# A minibinder against a DUF6475 domain-containing protein from Salinivibrio

The binder covered a surface of the Salinivibrio DUF6475 domain-containing protein made up of a helix end, the glycine- and histidine-bearing loop that follows it, and a separate helical stretch with its adjoining loop. The target sequence used may represent a single domain of the protein. All structures and binding effects described here came from computation, and however reasonable they look, none was measured.

Target sequence: MTNNDRKQFATELTDVLAVYGREASKGVLRVYWEALKHYDLSAVTEALSRHTQNPDNGQFAPKPADLIKLMGGTSNDRALIAWAKVSRAIGAVGGHSSIVFDDALIHAVIHEMGGWPAICRYPESELKFVAREFENRYRTYLFHRPQNYPPKLVGIAEMGNVQAGFPIDPPLTVGKTDACRLVFKGGFEKRSAPTALANTCKLISGGSHAA

Starting minibinder, 69 residues: SIIDQLTEEEKQIIVEVFKENFGQRDPEGALKTAAKNALKHAPVLYEVFSKTPEGLKVFEKLVKLKKEQ

The predicted pose of the binder on its target:
Amino acid sequence: MTNNDRKQFATELTDVLAVYGREASKGVLRVYWEALKHYDLSAVTEALSRHTQNPDNGQFAPKPADLIKLMGGTSNDRALIAWAKVSRAIGAVGGHSSIVFDDALIHAVIHEMGGWPAICRYPESELKFVAREFENRYRTYLFHRPQNYPPKLVGIAEMGNVQAGFPIDPPLTVGKTDACRLVFKGGFEKRSAPTALANTCKLISGGSHAA
Amino acid sequence: SIIDQLTEEEKQIIVEVFKENFGQRDPEGALKTAAKNALKHAPVLYEVFSKTPEGLKVFEKLVKLKKEQ
Repeated sequence: MTNNDRKQFATELTDVLAVYGREASKGVLRVYWEALKHYDLSAVTEALSRHTQNPDNGQFAPKPADLIKLMGGTSNDRALIAWAKVSRAIGAVGGHSSIVFDDALIHAVIHEMGGWPAICRYPESELKFVAREFENRYRTYLFHRPQNYPPKLVGIAEMGNVQAGFPIDPPLTVGKTDACRLVFKGGFEKRSAPTALANTCKLISGGSHAA
Repeated sequence: SIIDQLTEEEKQIIVEVFKENFGQRDPEGALKTAAKNALKHAPVLYEVFSKTPEGLKVFEKLVKLKKEQ
């Protein structure tokens, strides 16, 4: 969260604590802020909503640790899904062709890990360790959105075609066409209100860039 | 198509080159990529195919077939 999020965070936390008959003093709000400030407001808001809807734990006011645990479980699931997309694409496409995923955070992580051809060159015996590194970095970006990411993951063919003066072909796409199009424009999906499994994507162009 | 003009041995060589050099394990995808890019990306494909005499021979056939198209 940023300082611009403080007012909305305080309002939402106060409203949730009031449901449990608790008053949110300035000191209480500061303790929660210091525990949760490393997460995006949308992640904290979603964790508050999930806690209040939980039939077991939702009978008690949410402690900072309860919210951190909820956000950790959701981020693990998303990281596993993201790696499954990447792992499948490595085998199906390989590092020769340029690619666009339906998830900007995948692009950011692959870029940090040396780019698309580099991640595709790992031997199958090392993919377990590559998966762990990818998932760790992906979880970090779920809480701290990157400012920038490469809109396209460039393959070896495109690098050589540019140098040889050949036309650049559209990249291959993996995932939902609308989301791939948004990523190719350098956009981010809007974070949804409390139902964290529902994401909204904007179309960038027709499906031709998506392969 | 170019792919239909290849023997099974030639296809297997292409698939193995793409798996070893680019991580691509899908045989149909490897064959399509090789056929599409034989002229456009000849230096990089030449380098990886030329590691064996059999690989170089297959690459030269791909280039010839692509030029005829």

In the starting model, the end of binder helix 1 and the loop after it ran along target residues Gly91 to His96. Binder helix 2, the next loop and the start of helix 3 met the target's His96, Ile156, Ala157 and Asp169. Each variant was compared with the parent sequence, meaning the best design up to that point.

## E20K

E20K was predicted to be tolerated, leaving the design about level with the parent sequence. Binder position 20 lay in helix 1, and neither glutamate nor lysine made lasting contact with the target from there. Reversing the charge therefore altered no direct interaction, and the mutation was not kept.

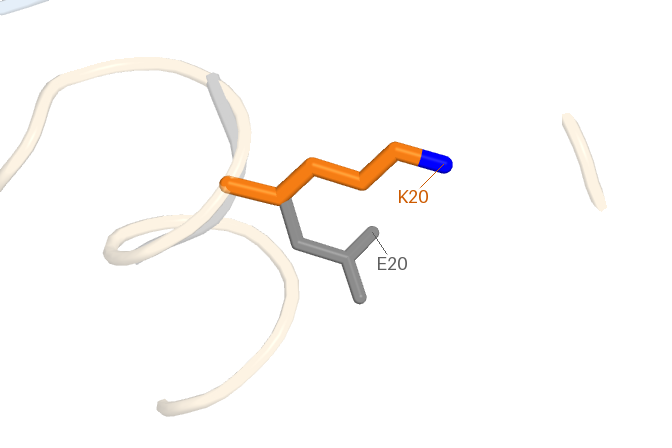
Position 20 in E20K, with the old side chain in gray and the new one in orange; target residues, blue in these close-ups, are too distant to appear here. In every panel, a dashed line is a polar contact in that particular model; the text counts only contacts that most of the models share.

## R25E

With R25E the design was far less likely to bind, by the model. Binder Arg25, in the loop after helix 1, had rested against target Gly91 and shared a backbone-to-backbone hydrogen bond with it. The glutamate variant could not be placed reliably on the target.

Glutamate has the same backbone groups, so the loss probably came from removing arginine's long, positively charged side chain. A negative charge near target Glu124 may have added to the cost. Arg25 was retained.

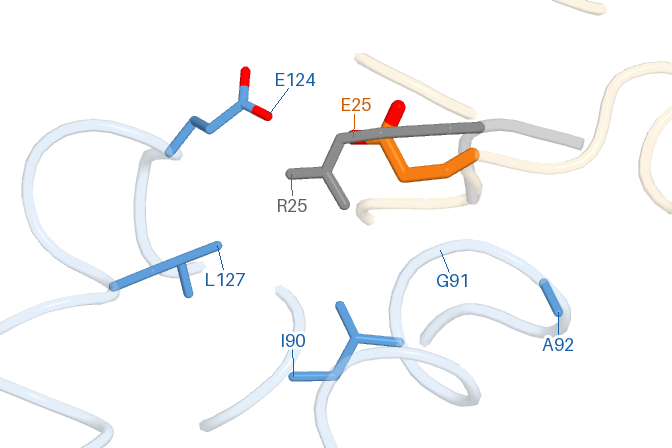
R25E laid onto the earlier design's pose, with target Ile90, Gly91, Ala92, Glu124 and Leu127.

## F22Y

Predicted binding was essentially unchanged by F22Y. At the end of binder helix 1, Phe22 lay against target His96 and Ile156 and made a backbone hydrogen bond with Gly95. Tyrosine preserved all of this and also touched Gly94 and Gly95.

Elsewhere, binder His41 gained a hydrogen bond to target His96, binder Lys40 and Val44 settled against target Asp169 and Ala157 respectively, and binder Asn37 lost contact with His96. The site appeared to accept a hydroxyl on the ring without benefiting from it, and Phe22 stayed.

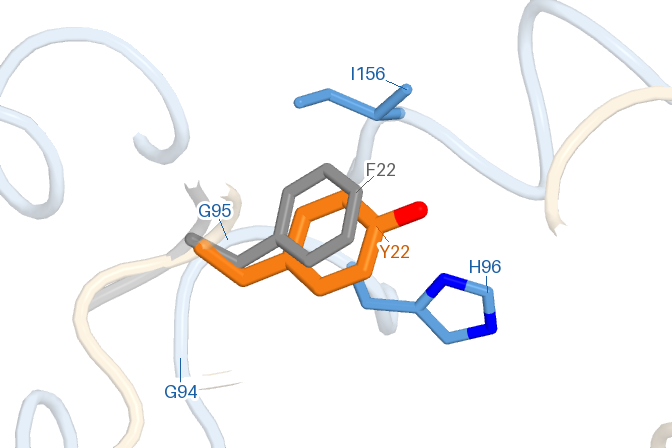
F22Y beside target Gly94, Gly95, His96 and Ile156.

## D26S

D26S gave neither a better nor a poorer predicted binder. Binder Asp26, a loop residue, had hydrogen-bonded through its backbone to the backbone of target Gly91 and leaned on Ala92. The smaller serine kept the hydrogen bond but no longer reached Ala92. This suggested that the backbone mattered more here than the carboxylate. The parent sequence was unchanged.

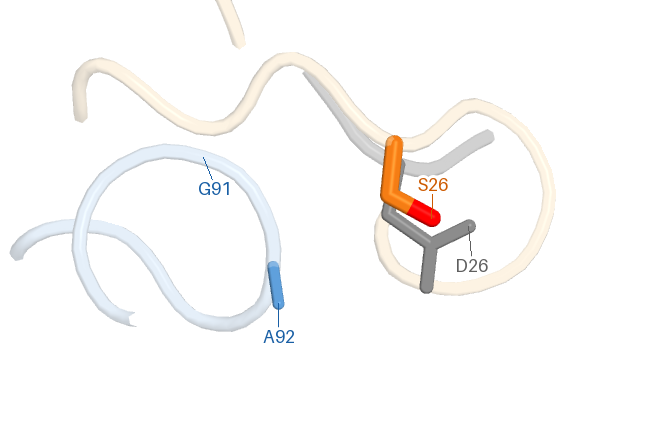
D26S with target Gly91 and Ala92.

## V44L

The V44L variant was a poorer predicted binder. Binder Val44, near the start of helix 3, had made a hydrophobic contact with target Ile156, whereas the leucine variant had no dependable bound arrangement. Leucine is also hydrophobic, but it is longer and branches farther from the backbone, so the space may have suited only the more compact shape. Valine was kept.

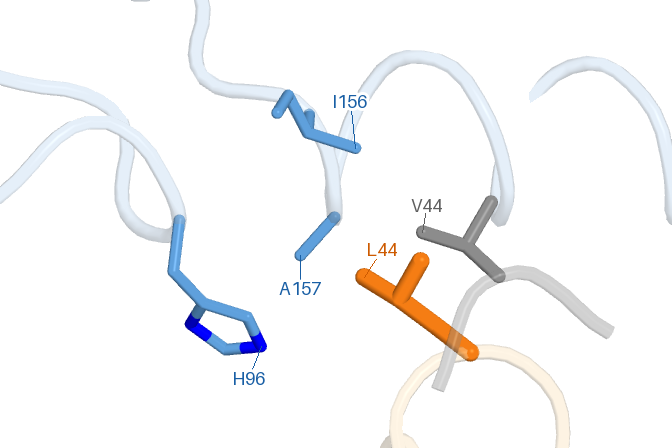
V44L with target His96, Ile156 and Ala157.

## F22E

F22E was predicted to be severely damaging. Binder Phe22 had spanned target His96 and Ile156 while its backbone bonded to Gly95, and with glutamate the model found no convincing complex. Since tyrosine had been accepted, the likely cause was loss of the aromatic ring. A carboxylate would also be costly to shield from water beside an isoleucine. The mutation was dropped.

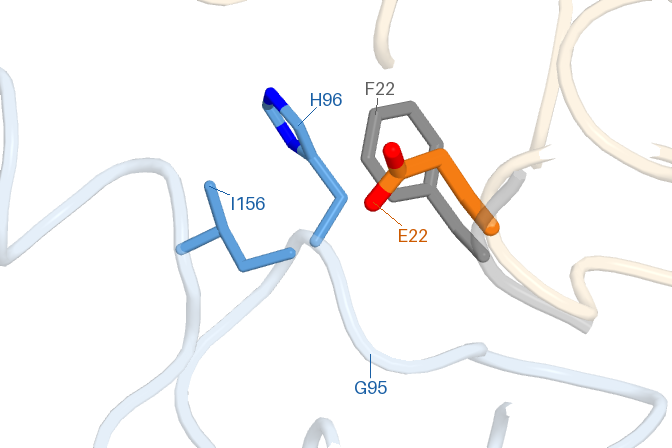
F22E superposed on the earlier design's pose, with target Gly95, His96 and Ile156.

## K40P

By the model, K40P left the design about as likely to bind as before. Binder Lys40, in the loop between helices 2 and 3, had formed a salt bridge with target Asp169, while proline had no persistent target contact. Binder His41 gave up its side-by-side contact with target Ala157 and gained one with Phe166, and binder Leu45 came against target His96.

The salt bridge seemed dispensable, although these shifts may have offset its loss. Lys40 remained in the parent sequence.

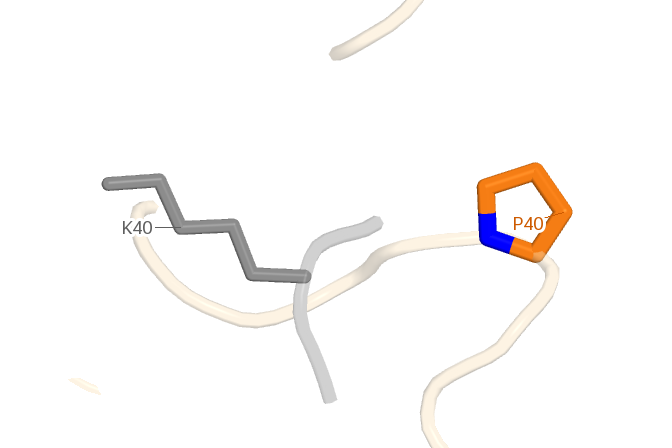
K40P, with the old binder laid onto the new pose and no target residue near enough to be drawn.

## F18Q

F18Q produced a better predicted binder. Phe18, in binder helix 1, had rested on target His96. Glutamine made no consistent contact with the target in this variant, but binder Leu45 in helix 3 now met His96.

Removing a bulky ring may have let the histidine sit more comfortably among the other binder side chains. The Leu45 contact was not a full explanation, because it had also appeared with K40P without any gain. F18Q was carried forward into the parent sequence.

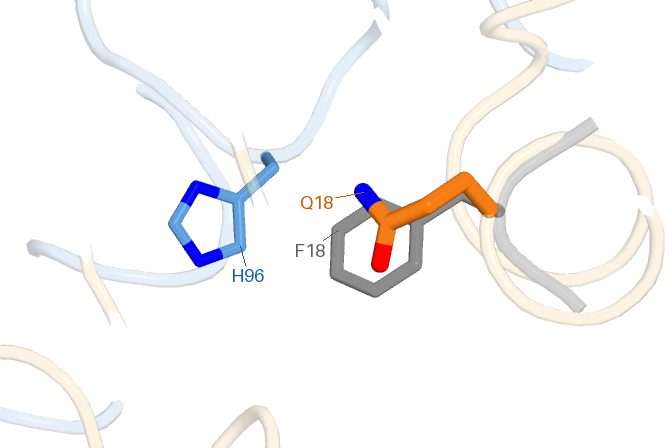
F18Q next to target His96.

## E20K on the F18Q background

Added to the Gln18 design, E20K was predicted to be advantageous. As before, neither residue at this helix 1 position engaged the target in a sustained way, so the contacts did not explain the result. The same mutation had been neutral in the starting design, which suggested that its effect depended on the surrounding sequence. The parent sequence became F18Q+E20K.

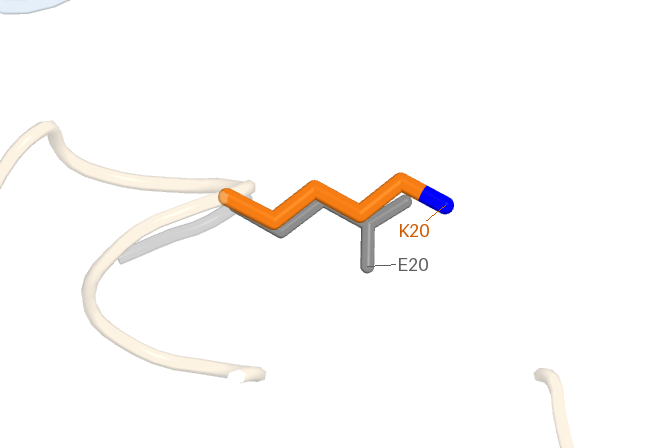
E20K in the Gln18 design, with no target residue within drawing distance.

## L45M

L45M made a much poorer predicted binder. Leu45 in binder helix 3 had been in contact with target His96, and the methionine variant could not be positioned with confidence. Methionine is similar in size but unbranched and more flexible, so it may have supported the histidine or the neighbouring binder helices less well. Leucine stayed.

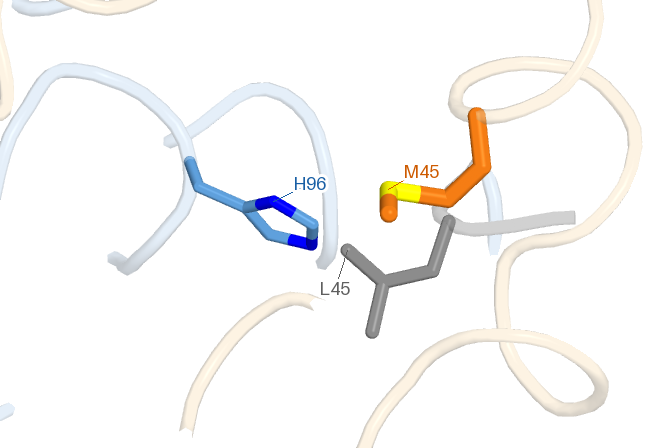
L45M beside target His96.

## R25L

The model rated R25L as much less likely to bind. In the current parent sequence, binder Arg25 kept its backbone bond with target Gly91, donated a hydrogen bond to the backbone of Tyr122 and lay along Glu124. With leucine, no trustworthy pose emerged.

Leucine lacks both arginine's reach and its hydrogen-bonding tip. Because a neutral replacement was heavily penalized, as the acidic one had been, charge repulsion alone could not account for this position, and the arginine itself appeared to be needed. It was retained.

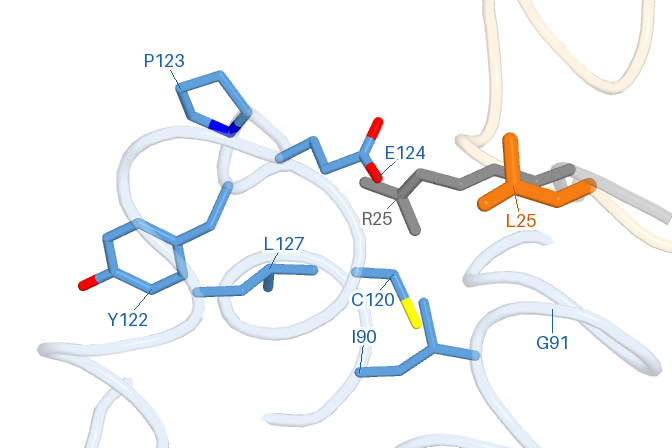
R25L with target Ile90, Gly91, Cys120, Tyr122, Pro123, Glu124 and Leu127.

## N21L

A strongly damaging effect was predicted for N21L. Binder Asn21, late in helix 1, had only grazed target Ile156, yet the leucine variant had no well-defined placement on the target. So faint a contact did not explain the size of the loss. Asparagine may have helped shape the helix end that presented Phe22, and it was left in place.

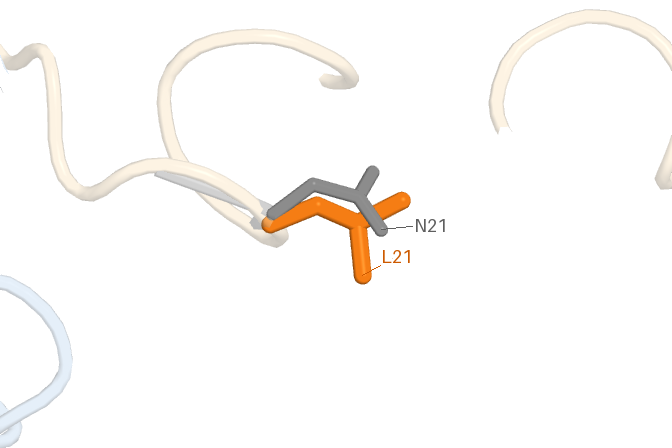
N21L laid onto the earlier design's pose, with no target residue close enough to show.

## F22L

F22L left the design far less likely to bind, according to the model. Binder Phe22 had covered target Gly95, His96 and Ile156 and bonded to the Gly95 backbone. The leucine variant yielded no credible complex.

Together with the tyrosine and glutamate variants, this implied that hydrophobicity was not enough. A flat aromatic ring probably fits against glycine backbone and histidine in a way that a branched aliphatic chain cannot. Phe22 was kept.

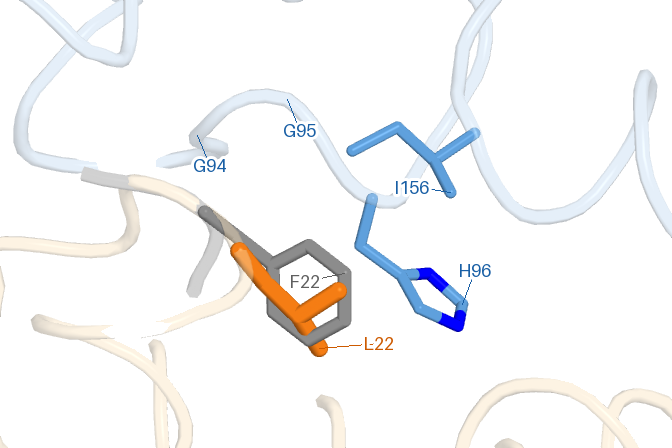
F22L placed on the earlier design's pose, with target Gly94, Gly95, His96 and Ile156.

## A42F

With A42F, the design became a better predicted binder. Ala42, at the start of binder helix 3, had made no regular contact with the target, whereas phenylalanine reached target Phe166. Binder Lys40 also gained a backbone hydrogen bond to target Asn161, and binder His41 lay against and hydrogen-bonded to target His96. Binder Gln24 and Asn37 lost their contacts with target Gly94 and His96, respectively.

The new pairing of aromatic rings plausibly buried more nonpolar surface and steadied this edge of the interface. The parent sequence became F18Q+E20K+A42F.

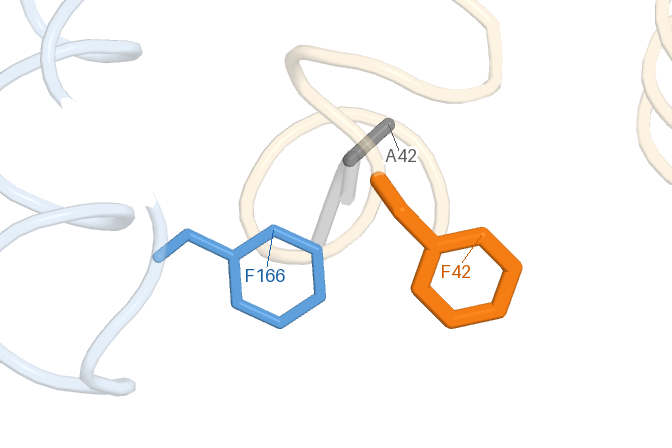
A42F with target Phe166.

## L45M on the F18Q+E20K+A42F background

In this setting, L45M was predicted to be highly damaging. Methionine at binder position 45 touched target His96 just as leucine had, so the contacts did not account for the drop. The repeated penalty suggested that leucine's branched shape mattered, and showed that keeping a contact did not guarantee keeping predicted binding. The mutation was discarded.

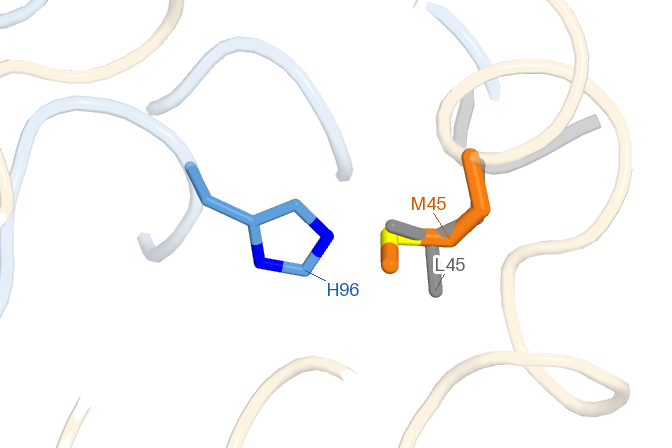
L45M in the Phe42 design, next to target His96.

## The final design and the target's preferences

The best design overall was F18Q+E20K+A42F, a far better predicted binder than the starting sequence, with a confidently modelled interface.

Final sequence: SIIDQLTEEEKQIIVEVQKKNFGQRDPEGALKTAAKNALKHFPVLYEVFSKTPEGLKVFEKLVKLKKEQ

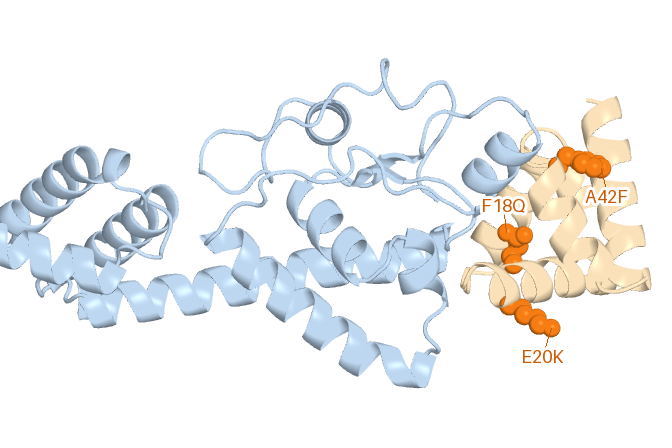
The whole final complex, with the target in pale blue, the binder in pale orange and the side chains that differ from the start as orange spheres.

In the final model, target His96 was surrounded by binder Phe22, Thr33, His41 and Leu45, and it now hydrogen-bonded with Gln18 as well as His41. On one side, binder Gln24, Arg25 and Asp26 bonded to the target backbone from Gly91 to Val93. On the other, binder Phe42, Pro43 and Val44 covered target Ile156, Ala157, Asn161, Ala164 and Phe166.

The predictions favored an aromatic ring at binder position 22, arginine at 25 to reach target Tyr122 and Glu124, and phenylalanine at 42 against target Phe166. They also favored compact valine at 44, branched leucine at 45, asparagine at 21 and glutamine over phenylalanine at 18. Lysine at 20 helped only once Gln18 was present, while positions 26 and 40 accepted the replacements tried. The changes to avoid, by the model, were glutamate or leucine at 22 or 25, leucine at 21 or 44, and methionine at 45. Across the hydrophobic contacts, side-chain shape appeared to matter more than nonpolar character alone.